# Editing a minibinder against a cytokinin phosphoribohydrolase

The target was cytokinin riboside 5'-monophosphate phosphoribohydrolase from Alphaproteobacteria, possibly represented here by just one domain. The site combined helical surface with neighbouring loops and offered both aromatic and charged side chains.

Target sequence: MKISNVCVYCGSSNGNEPAYVEAGQEFGRILARSGVGLVYGGGGVGVMGAIARSVMAEGGRVTGIIPDFLSTKEVQLKEVTELIVTDSMHTRKWTMFERSDAFVALPGGVGTLEEVIEMMTWAQLGRHKCPIVFLNLNGFWDPLIALLDHMIKSGFARSNIRSIYSVVDKVGDILPRIEAAI

Starting minibinder, 63 residues: MEELIEMFDKALEEGDEKLAARLWFMILREMKKAARQGISHKEEYERLFEKFRAKFPEYFENQ

Predicted starting complex, target first:
Amino acid sequence: MKISNVCVYCGSSNGNEPAYVEAGQEFGRILARSGVGLVYGGGGVGVMGAIARSVMAEGGRVTGIIPDFLSTKEVQLKEVTELIVTDSMHTRKWTMFERSDAFVALPGGVGTLEEVIEMMTWAQLGRHKCPIVFLNLNGFWDPLIALLDHMIKSGFARSNIRSIYSVVDKVGDILPRIEAAI
Amino acid sequence: MEELIEMFDKALEEGDEKLAARLWFMILREMKKAARQGISHKEEYERLFEKFRAKFPEYFENQ
């Protein structure tokens, strides 16, 4: 199987340790060197900006997708390979999905969480079966994994949710995990 | 893609859940190929997904 684009959800800030930005930069290099395009939210700051710049610095493809009403509230990275401006958050979400063969969550905030959880719920509903991978850098996503386990134990989530996503600890394992799942 | 949709519609008509599911994901893959060329199929995607869900509601309860 050959994948063309990976959608990355990640933080719009740097976080409290350099490891977050460094992981974004490393994954950007891996995407570019592998011939896999980046699809992302279009921002120019934080881990988000770091991965996009890293892909471009290695000659890779970057598709940034940003809604028109946020153009004055976020710093856009306009020099991406392709910039798609959408008329709504709903259209932005669809476009990121339609353009991507797999979804990756790097460390980030509630916006990152909202985006990746939505793709998980879409998979549960049978809308897609694209791989969804969490980079659990230094245990960043351990609280989420624990919460998901609690939801299953408490009877509010079915155990098959565990087959919807994969967890890797190292940036270098992301693409191999996607390839194995396809 | 029109041939895949015709096969999908026939699988739904005949009640062949496994074939319908396989064709559904094949159609999605073709829609993603089209999207890379700037052609969106959002409305057709929603129409086909609703048709699938209406025919096999239990399939989606167990996904």
């Amino acid at each position: 199987m050959k994948i063309s684009n990976v959608c990355v959800y990640c933080g719009s800030s740097n976080g409290n340790e350099p490891a977050y930005v460094e992981a974004g930069q490393e994954f950007g290099r891996i995407l570019a060197r592998s011939g896999v395009g980046l699809v992302y939210g279009g921002g120019g700051v934080g881990v988000m900006g770091a991965i996009a710049r890293s892909v471009m610095a290695e000659g890779g493809r970057v598709t940034g997708i940003i809604p028109d009403f946020l153009s004055t509230k976020e710093v856009q990275l306009k020099e991406v390979t392709e910039l798609i401006v959408t008329d709504s958050m709903h259209t932005r979400k669809w476009t990121m999905f339609e353009r991507s063969d797999a979804f990756v969550a790097l460390p980030g905030g509630v916006g990152t969480l909202e985006e990746v959880i939505e793709m998980m719920t879409w998979a549960q509903l049978g809308r897609h079966k694209c791989p969804i991978v969490f980079l659990n850098l230094n245990g960043f996503w351990d609280p989420l994994i624990a919460l998901l386990d609690h939801m299953i134990k408490s009877g509010f989530a079915r155990s098959n949710i565990r087959s919807i996503y994969s967890v890797v600890d190292k940036v270098g394992d992301i693409l191999p995990r996607i390839e194995a799942a396809i | 893609m029109e041939e895949l949709i015709e096969m999908f519609d026939k699988a739904l008509e005949e009640g062949d859940e496994k074939l319908a599911a396989r064709l559904w994901f094949m159609i999605l893959r073709e829609m993603k190929k089209a999207a890379r060329q700037g052609i969106s199929h959002k409305e057709e995607y929603e129409r086909l997904f609703e048709k699938f869900r209406a025919k096999f509601p239990e399939y989606f309860e167990n996904q």

All structures and binding changes here came from computational predictions, and none was measured.

In the starting model, the binder's second helix lay against target F97 to D101 and target G126 to K129. Its third helix reached target H90, W94 and R127, and its tail met target R158 and N160. A script chose the edits, and each candidate was built on and compared with the baseline, meaning the best design up to that point.

## Candidate 1: F25→Y

F25→Y left the modelled interface about as good as before. Binder F25, in the second helix, rested against target H128 and K129. Tyrosine preserved that packing, and its hydroxyl allowed a hydrogen bond to the backbone of target G126. A polar group gives up water to make such a bond, which may explain the lack of a net gain. The starting design remained the baseline.

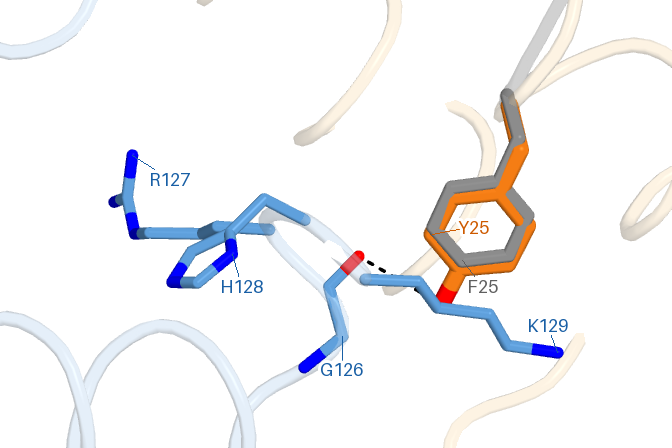
F25→Y beside target G126, R127, H128 and K129, with the old side chain in gray, the new one in orange and target residues in blue. Here and below, any dashes link polar atoms that lie close in one sampled model; the description keeps to bonds found in a majority of the models.

## Candidate 2: F25→W + R36→D + S40→K

With F25→W + R36→D + S40→K, the binder was predicted to bind more weakly. Tryptophan extended the packing to target G126. Further along the second helix, R36 had touched target S4 and formed a salt bridge with D101, whereas aspartate turned to target N5 and R99. In the following loop, S40 had hydrogen bonded to target W94 and E98, but lysine only grazed E98.

Binder A35 and H41 also lost their backbone hydrogen bonds. Disruption of this polar patch plausibly outweighed the added packing, although no edit was isolated. The set was discarded.

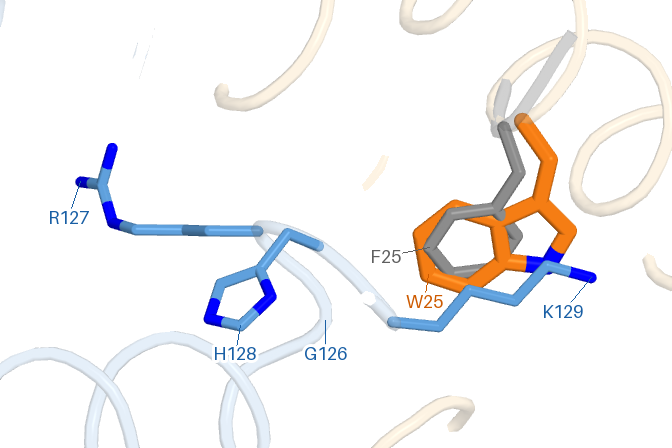
F25→W with target G126, R127, H128 and K129.

## Candidate 3: A21→E + F25→Y + F49→Y

The modelled interface improved with A21→E + F25→Y + F49→Y. Binder A21, in the second helix, had made no lasting contact, while glutamate reached target K129 to form a salt bridge. Y25 again bonded to the target's G126 backbone. In the third helix, Y49 kept phenylalanine's packing against target R127 and added a hydrogen bond to the L125 backbone.

Loops often leave backbone groups exposed, and tyrosine can reach them while its ring covers nearby side chains. Since F25→Y alone had been neutral, the gain probably involved the other edits or the combination. This became the baseline.

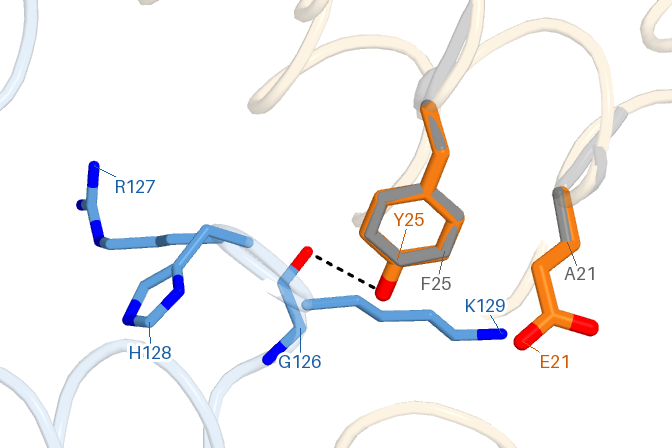
F25→Y and A21→E near target G126, R127, H128 and K129.

## Candidate 4: R36→A + Y45→F + Y49→L

R36→A + Y45→F + Y49→L made the modelled interface deteriorate sharply. Alanine lost arginine's links to target S4 and D101 and only brushed R99. In the third helix, Y45 had lain against target W94 and hydrogen bonded to the R127 backbone. Phenylalanine kept the packing without the bond, and L49 likewise still touched target R127 but lost the bond to L125.

Binder R53 also ended up near target R127, bringing positive charges together. Nonpolar contact apparently could not replace the polar anchors, and the baseline stayed.

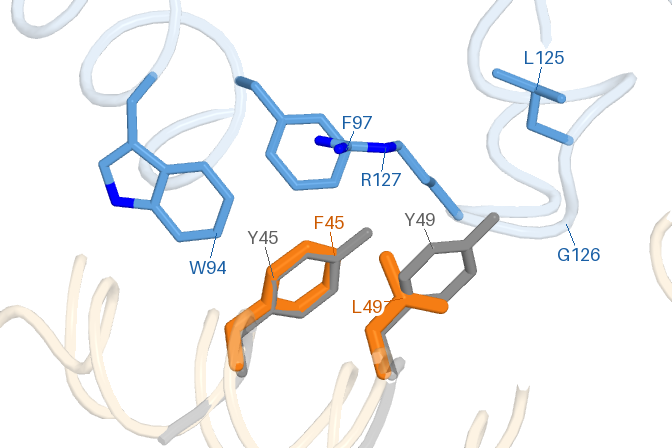
Y45→F and Y49→L among target W94, F97, L125, G126 and R127.

## Candidate 5: K42→E

Predicted binding was essentially unchanged by K42→E. Binder K42, early in the third helix, hydrogen bonded to target H90 and leaned against H90 and W94. Glutamate kept a bond to H90 and the packing against W94. Histidine can donate or accept a hydrogen bond, which could explain why either charge was tolerated. The edit was not adopted.

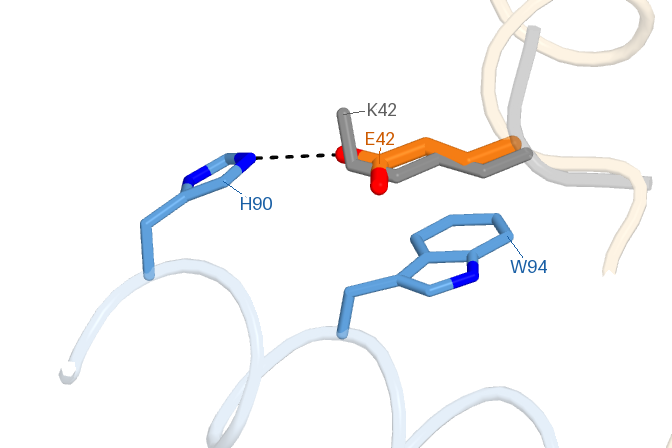
K42→E next to target H90 and W94.

## Candidate 6: W24→Y + R36→E + Y49→F

The candidate carrying W24→Y + R36→E + Y49→F was predicted to bind more weakly. In the second helix, W24 had hydrogen bonded to the target's G126 backbone, and tyrosine bonded to the R127 backbone instead. E36 found target N5 but gave up S4 and D101, as one would expect of an acid facing an aspartate. F49 had no hydroxyl to offer target L125. Any of these could have contributed, and none was kept.

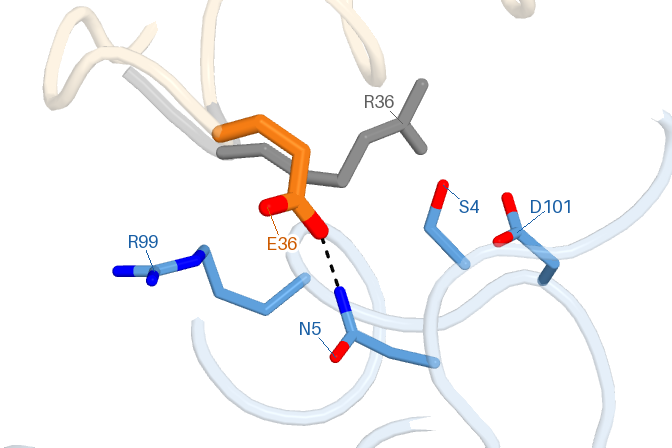
R36→E with target S4, N5, R99 and D101.

## Candidate 7: R36→P + E46→R + Q63→E

After R36→P + E46→R + Q63→E, the design was predicted to bind far more weakly. It could not be placed reliably on the target, so only the old contacts offered clues. Proline removed the partner of target D101 and may have distorted the second helix. Binder E46, in the third helix, had formed a salt bridge with target R127, which arginine would tend to repel. The terminal Q63 had bonded to target N160 through its backbone. The baseline was retained.

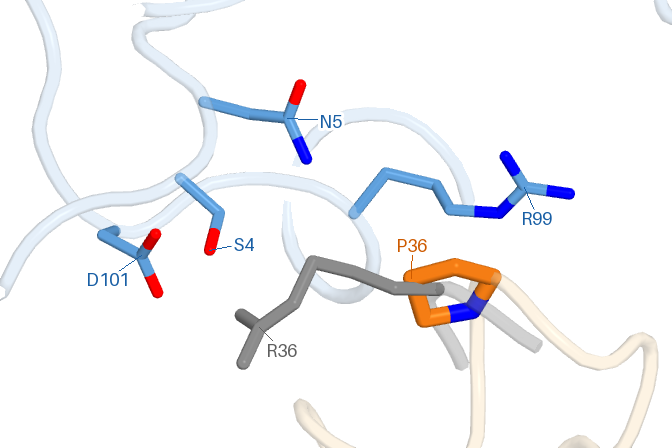
R36→P near target S4, N5, R99 and D101.

## Candidate 8: A35→D

A35→D on its own caused the modelled interface to deteriorate. Binder A35, late in the second helix, sat against target E98 and used its backbone to hydrogen bond to R99. Aspartate formed a salt bridge with R99, but the backbone bond disappeared and its negative charge lay close to E98. With opposite target charges side by side, a small neutral residue seemed the better fit. Alanine stayed.

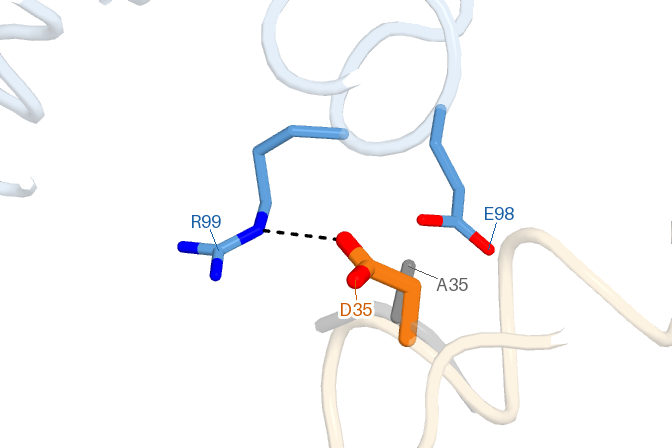
A35→D beside target E98 and R99.

## Candidate 9: Q63→T

Q63→T made no appreciable difference to predicted binding. Glutamine's backbone had bonded to target N160, while threonine made no persistent contact. That bond at the end of the chain was evidently dispensable, perhaps because termini tend to be mobile. The baseline did not change.

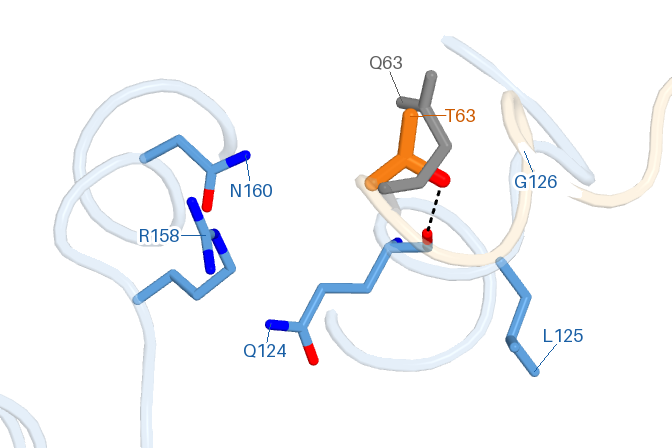
Q63→T with target Q124, L125, G126, R158 and N160.

## Candidate 10: Y49→H

With Y49→H, the binder was predicted to bind more weakly. Histidine reproduced both the hydrogen bond to the target's L125 backbone and the packing against R127, so the local contacts did not explain the result. Its smaller, more polar ring may have covered the loop less well, and binder R36 also lost a hydrogen bond to target S4. Tyrosine was retained.

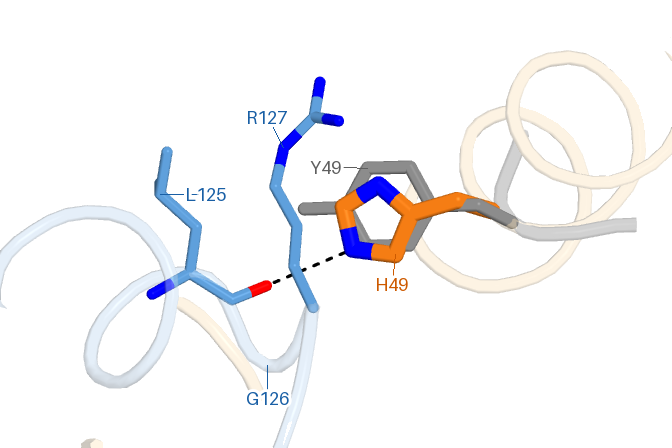
Y49→H against target L125, G126 and R127.

## Candidate 11: E21→A + Y25→R + Y45→F

The modelled interface deteriorated under E21→A + Y25→R + Y45→F. Alanine removed the salt bridge with target K129. R25 still touched that lysine, now with a positive side chain, and lost tyrosine's contacts with target G126 and H128. F45 spread over target W94, F97 and R127 but could not bond to the R127 backbone. As in candidate 4, polar links to this loop vanished together, so their separate costs were unknown. The set was dropped.

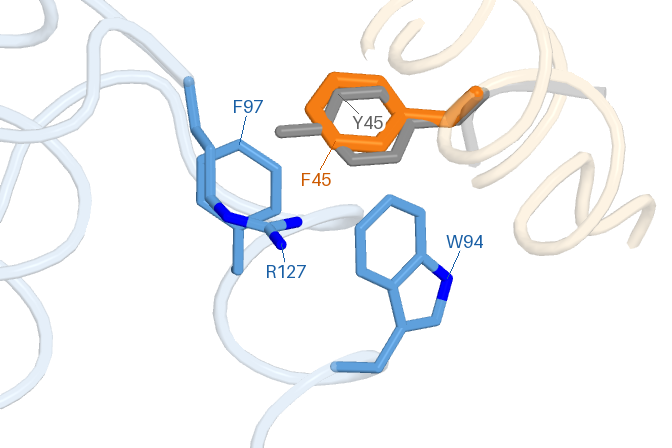
Y45→F among target W94, F97 and R127.

## Candidate 12: Q63→L

The design with Q63→L was predicted to bind more tightly. The terminal residue's backbone hydrogen bond moved from target N160 to R158, and binder Y49 gained packing against target L125. No contact was seen for the leucine side chain itself, so the benefit may have been indirect, through the way the tail settled. This became the new baseline.

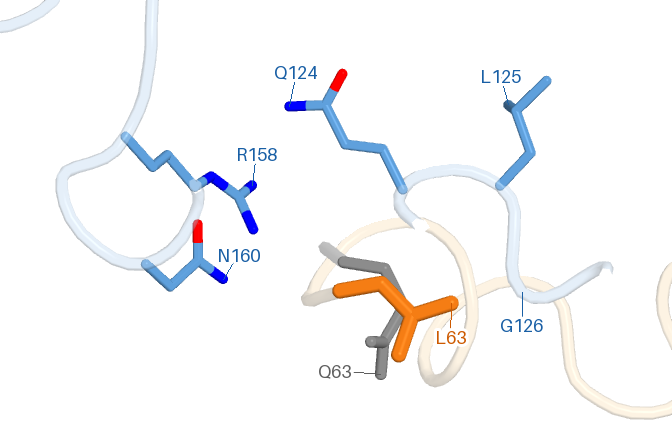
Q63→L with target Q124, L125, G126, R158 and N160.

## Candidate 13: A35→R + R36→N + K42→M

A35→R + R36→N + K42→M produced a large deterioration in the modelled interface. R35 mirrored the earlier aspartate: it paired with target E98, sat near the similarly charged R99 and lost alanine's backbone bond. N36 bonded to target N5 in place of the salt bridge with D101, and binder S40 lost its bond to target W94.

Methionine preserved the packing of binder position 42 against W94. That made the edits at 35 and 36 the likelier causes, though neither was isolated. The baseline stood.

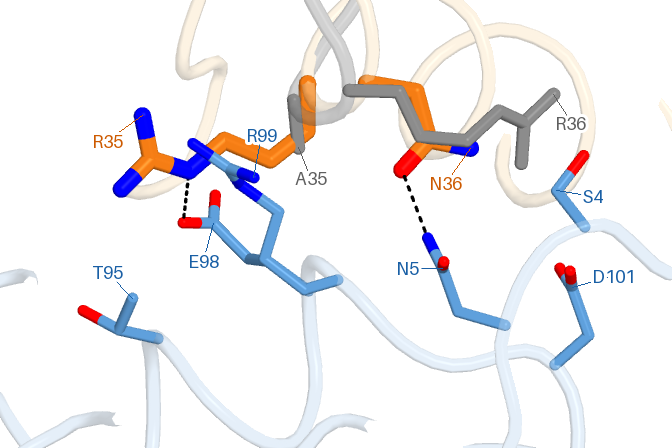
A35→R and R36→N near target S4, N5, T95, E98, R99 and D101.

## Candidate 14: K42→E + E58→D + N62→R

Predicted binding held roughly level with K42→E + E58→D + N62→R. In this baseline, K42 only rested against target W94, and glutamate added a hydrogen bond to H90. Binder position 58, in the fourth helix, made no regular contact with either side chain. Later in that helix, R62 lost asparagine's backbone bond to target R158 and merely skimmed R158 and N160. These effects may have been small or offsetting, and the edits were set aside.

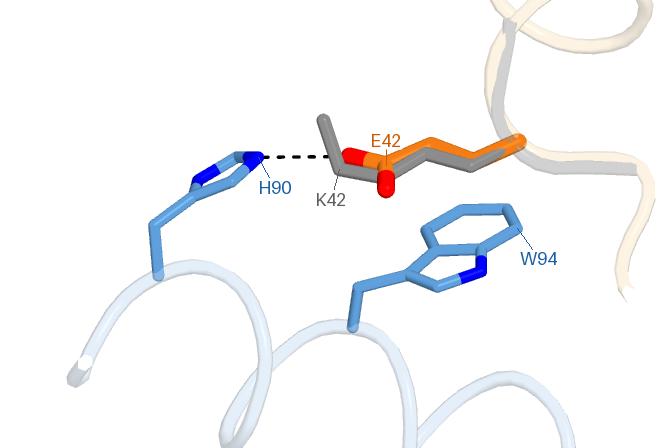
K42→E beside target H90 and W94.

## Candidate 15: K42→E

Tried alone on the current baseline, K42→E again left the modelled interface about the same. Glutamate kept lysine's contact with target W94 and added the bond to H90. An extra hydrogen bond here evidently brought little, so lysine remained.

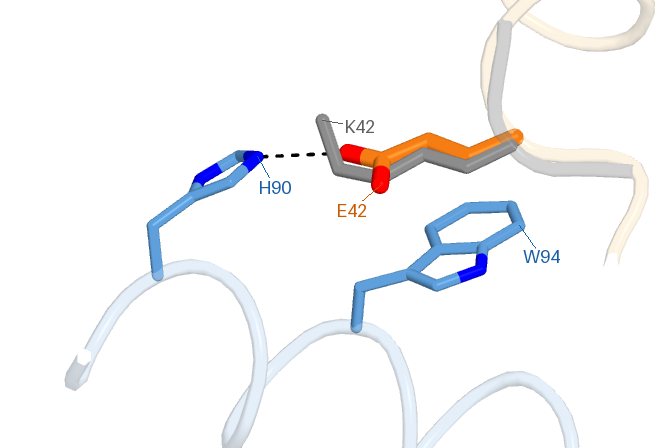
K42→E with target H90 and W94.

## Candidate 16: Y25→N + R36→E + Y49→I

Y25→N + R36→E + Y49→I was predicted to bind much more weakly. No dependable binding arrangement emerged, so new contacts could not be read. The edits removed the rings that had covered the target's L125 to K129 loop and replaced the partner of target D101 with an acid. Weakening separate anchors together may have left too little to orient the binder. The candidate was discarded.

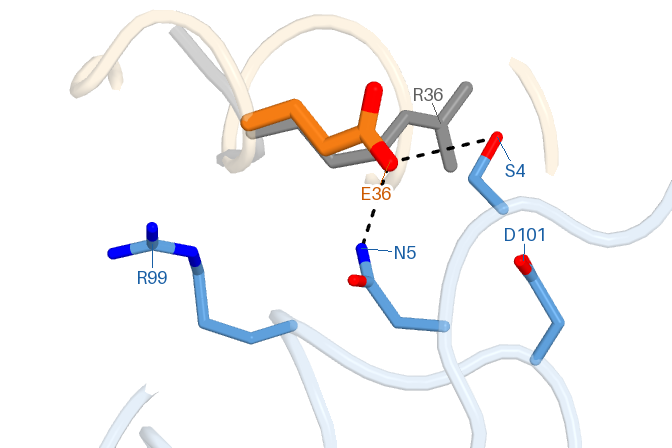
R36→E near target S4, N5, R99 and D101.

## Candidate 17: W24→F + F56→L + N62→R

With W24→F + F56→L + N62→R, the modelled interface improved. The edited residues' own contacts did not explain this. F24 lost tryptophan's bond to target G126 and only grazed the loop, binder loop position 56 had no stable contact before or after, and R62 gave up the backbone bond to target R158.

Elsewhere, binder E21 gained packing against target K129 and Y25 against G126, while S40 lost its bond to target W94. A smaller ring at 24 may have let its neighbours settle closer, but no edit could be credited individually. All three entered the baseline.

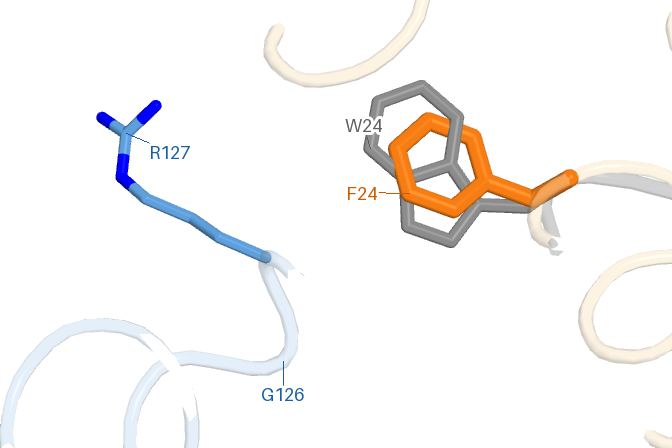
W24→F beside target G126 and R127.

## Candidate 18: E21→G + A35→L + S40→N

The modelled interface deteriorated substantially with E21→G + A35→L + S40→N. Glycine lost all steady contact with target K129 and may also have loosened the helix. L35 still touched target E98 but lost the backbone bond to R99. N40 preserved serine's bond to E98, yet binder H41 lost its own, and K42 lost packing against target H90. Larger side chains may have crowded this turn. The baseline was kept.

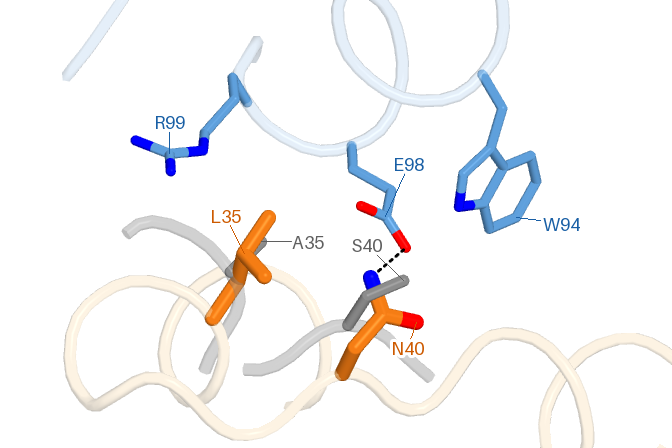
A35→L and S40→N with target W94, E98 and R99.

## The resulting design

Candidate 17 was the best overall, with a confidently modelled interface, and was predicted to bind far more tightly than the start. It carried A21→E + W24→F + F25→Y + F49→Y + F56→L + N62→R + Q63→L.

Final sequence: MEELIEMFDKALEEGDEKLAERLFYMILREMKKAARQGISHKEEYERLYEKFRAKLPEYFERL

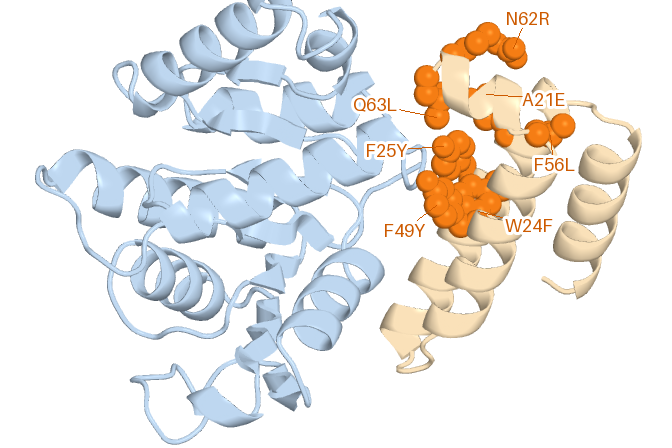
The final complex, with the target in pale blue, the binder in pale orange and side chains that differ from the start as orange spheres.

## What this target wants from a binder

Along the target's L125 to K129 loop, the predictions favored tyrosines at binder positions 25, 45 and 49, combining ring packing with hydrogen bonds to the backbone. Glutamates at 21 and 46 complemented target K129 and R127. Most of this evidence came from combined edits, although at 49 a single edit showed tyrosine outperforming histidine.

Around target F97 to D101, the predictions favored a small, neutral A35, a positive R36 and a small, polar S40. Every candidate replacing one of these fared worse, though only position 35 was tested alone. Binder L28 and K32 also lay against target F97 but were never varied. Position 42 accepted lysine or glutamate, and leucine was preferred at 63, where the tail's backbone met target R158.

The predictions argued against charge or bulk at binder position 35, losing the partner of target D101, and stripping polar links from the target's L125 to K129 loop wholesale.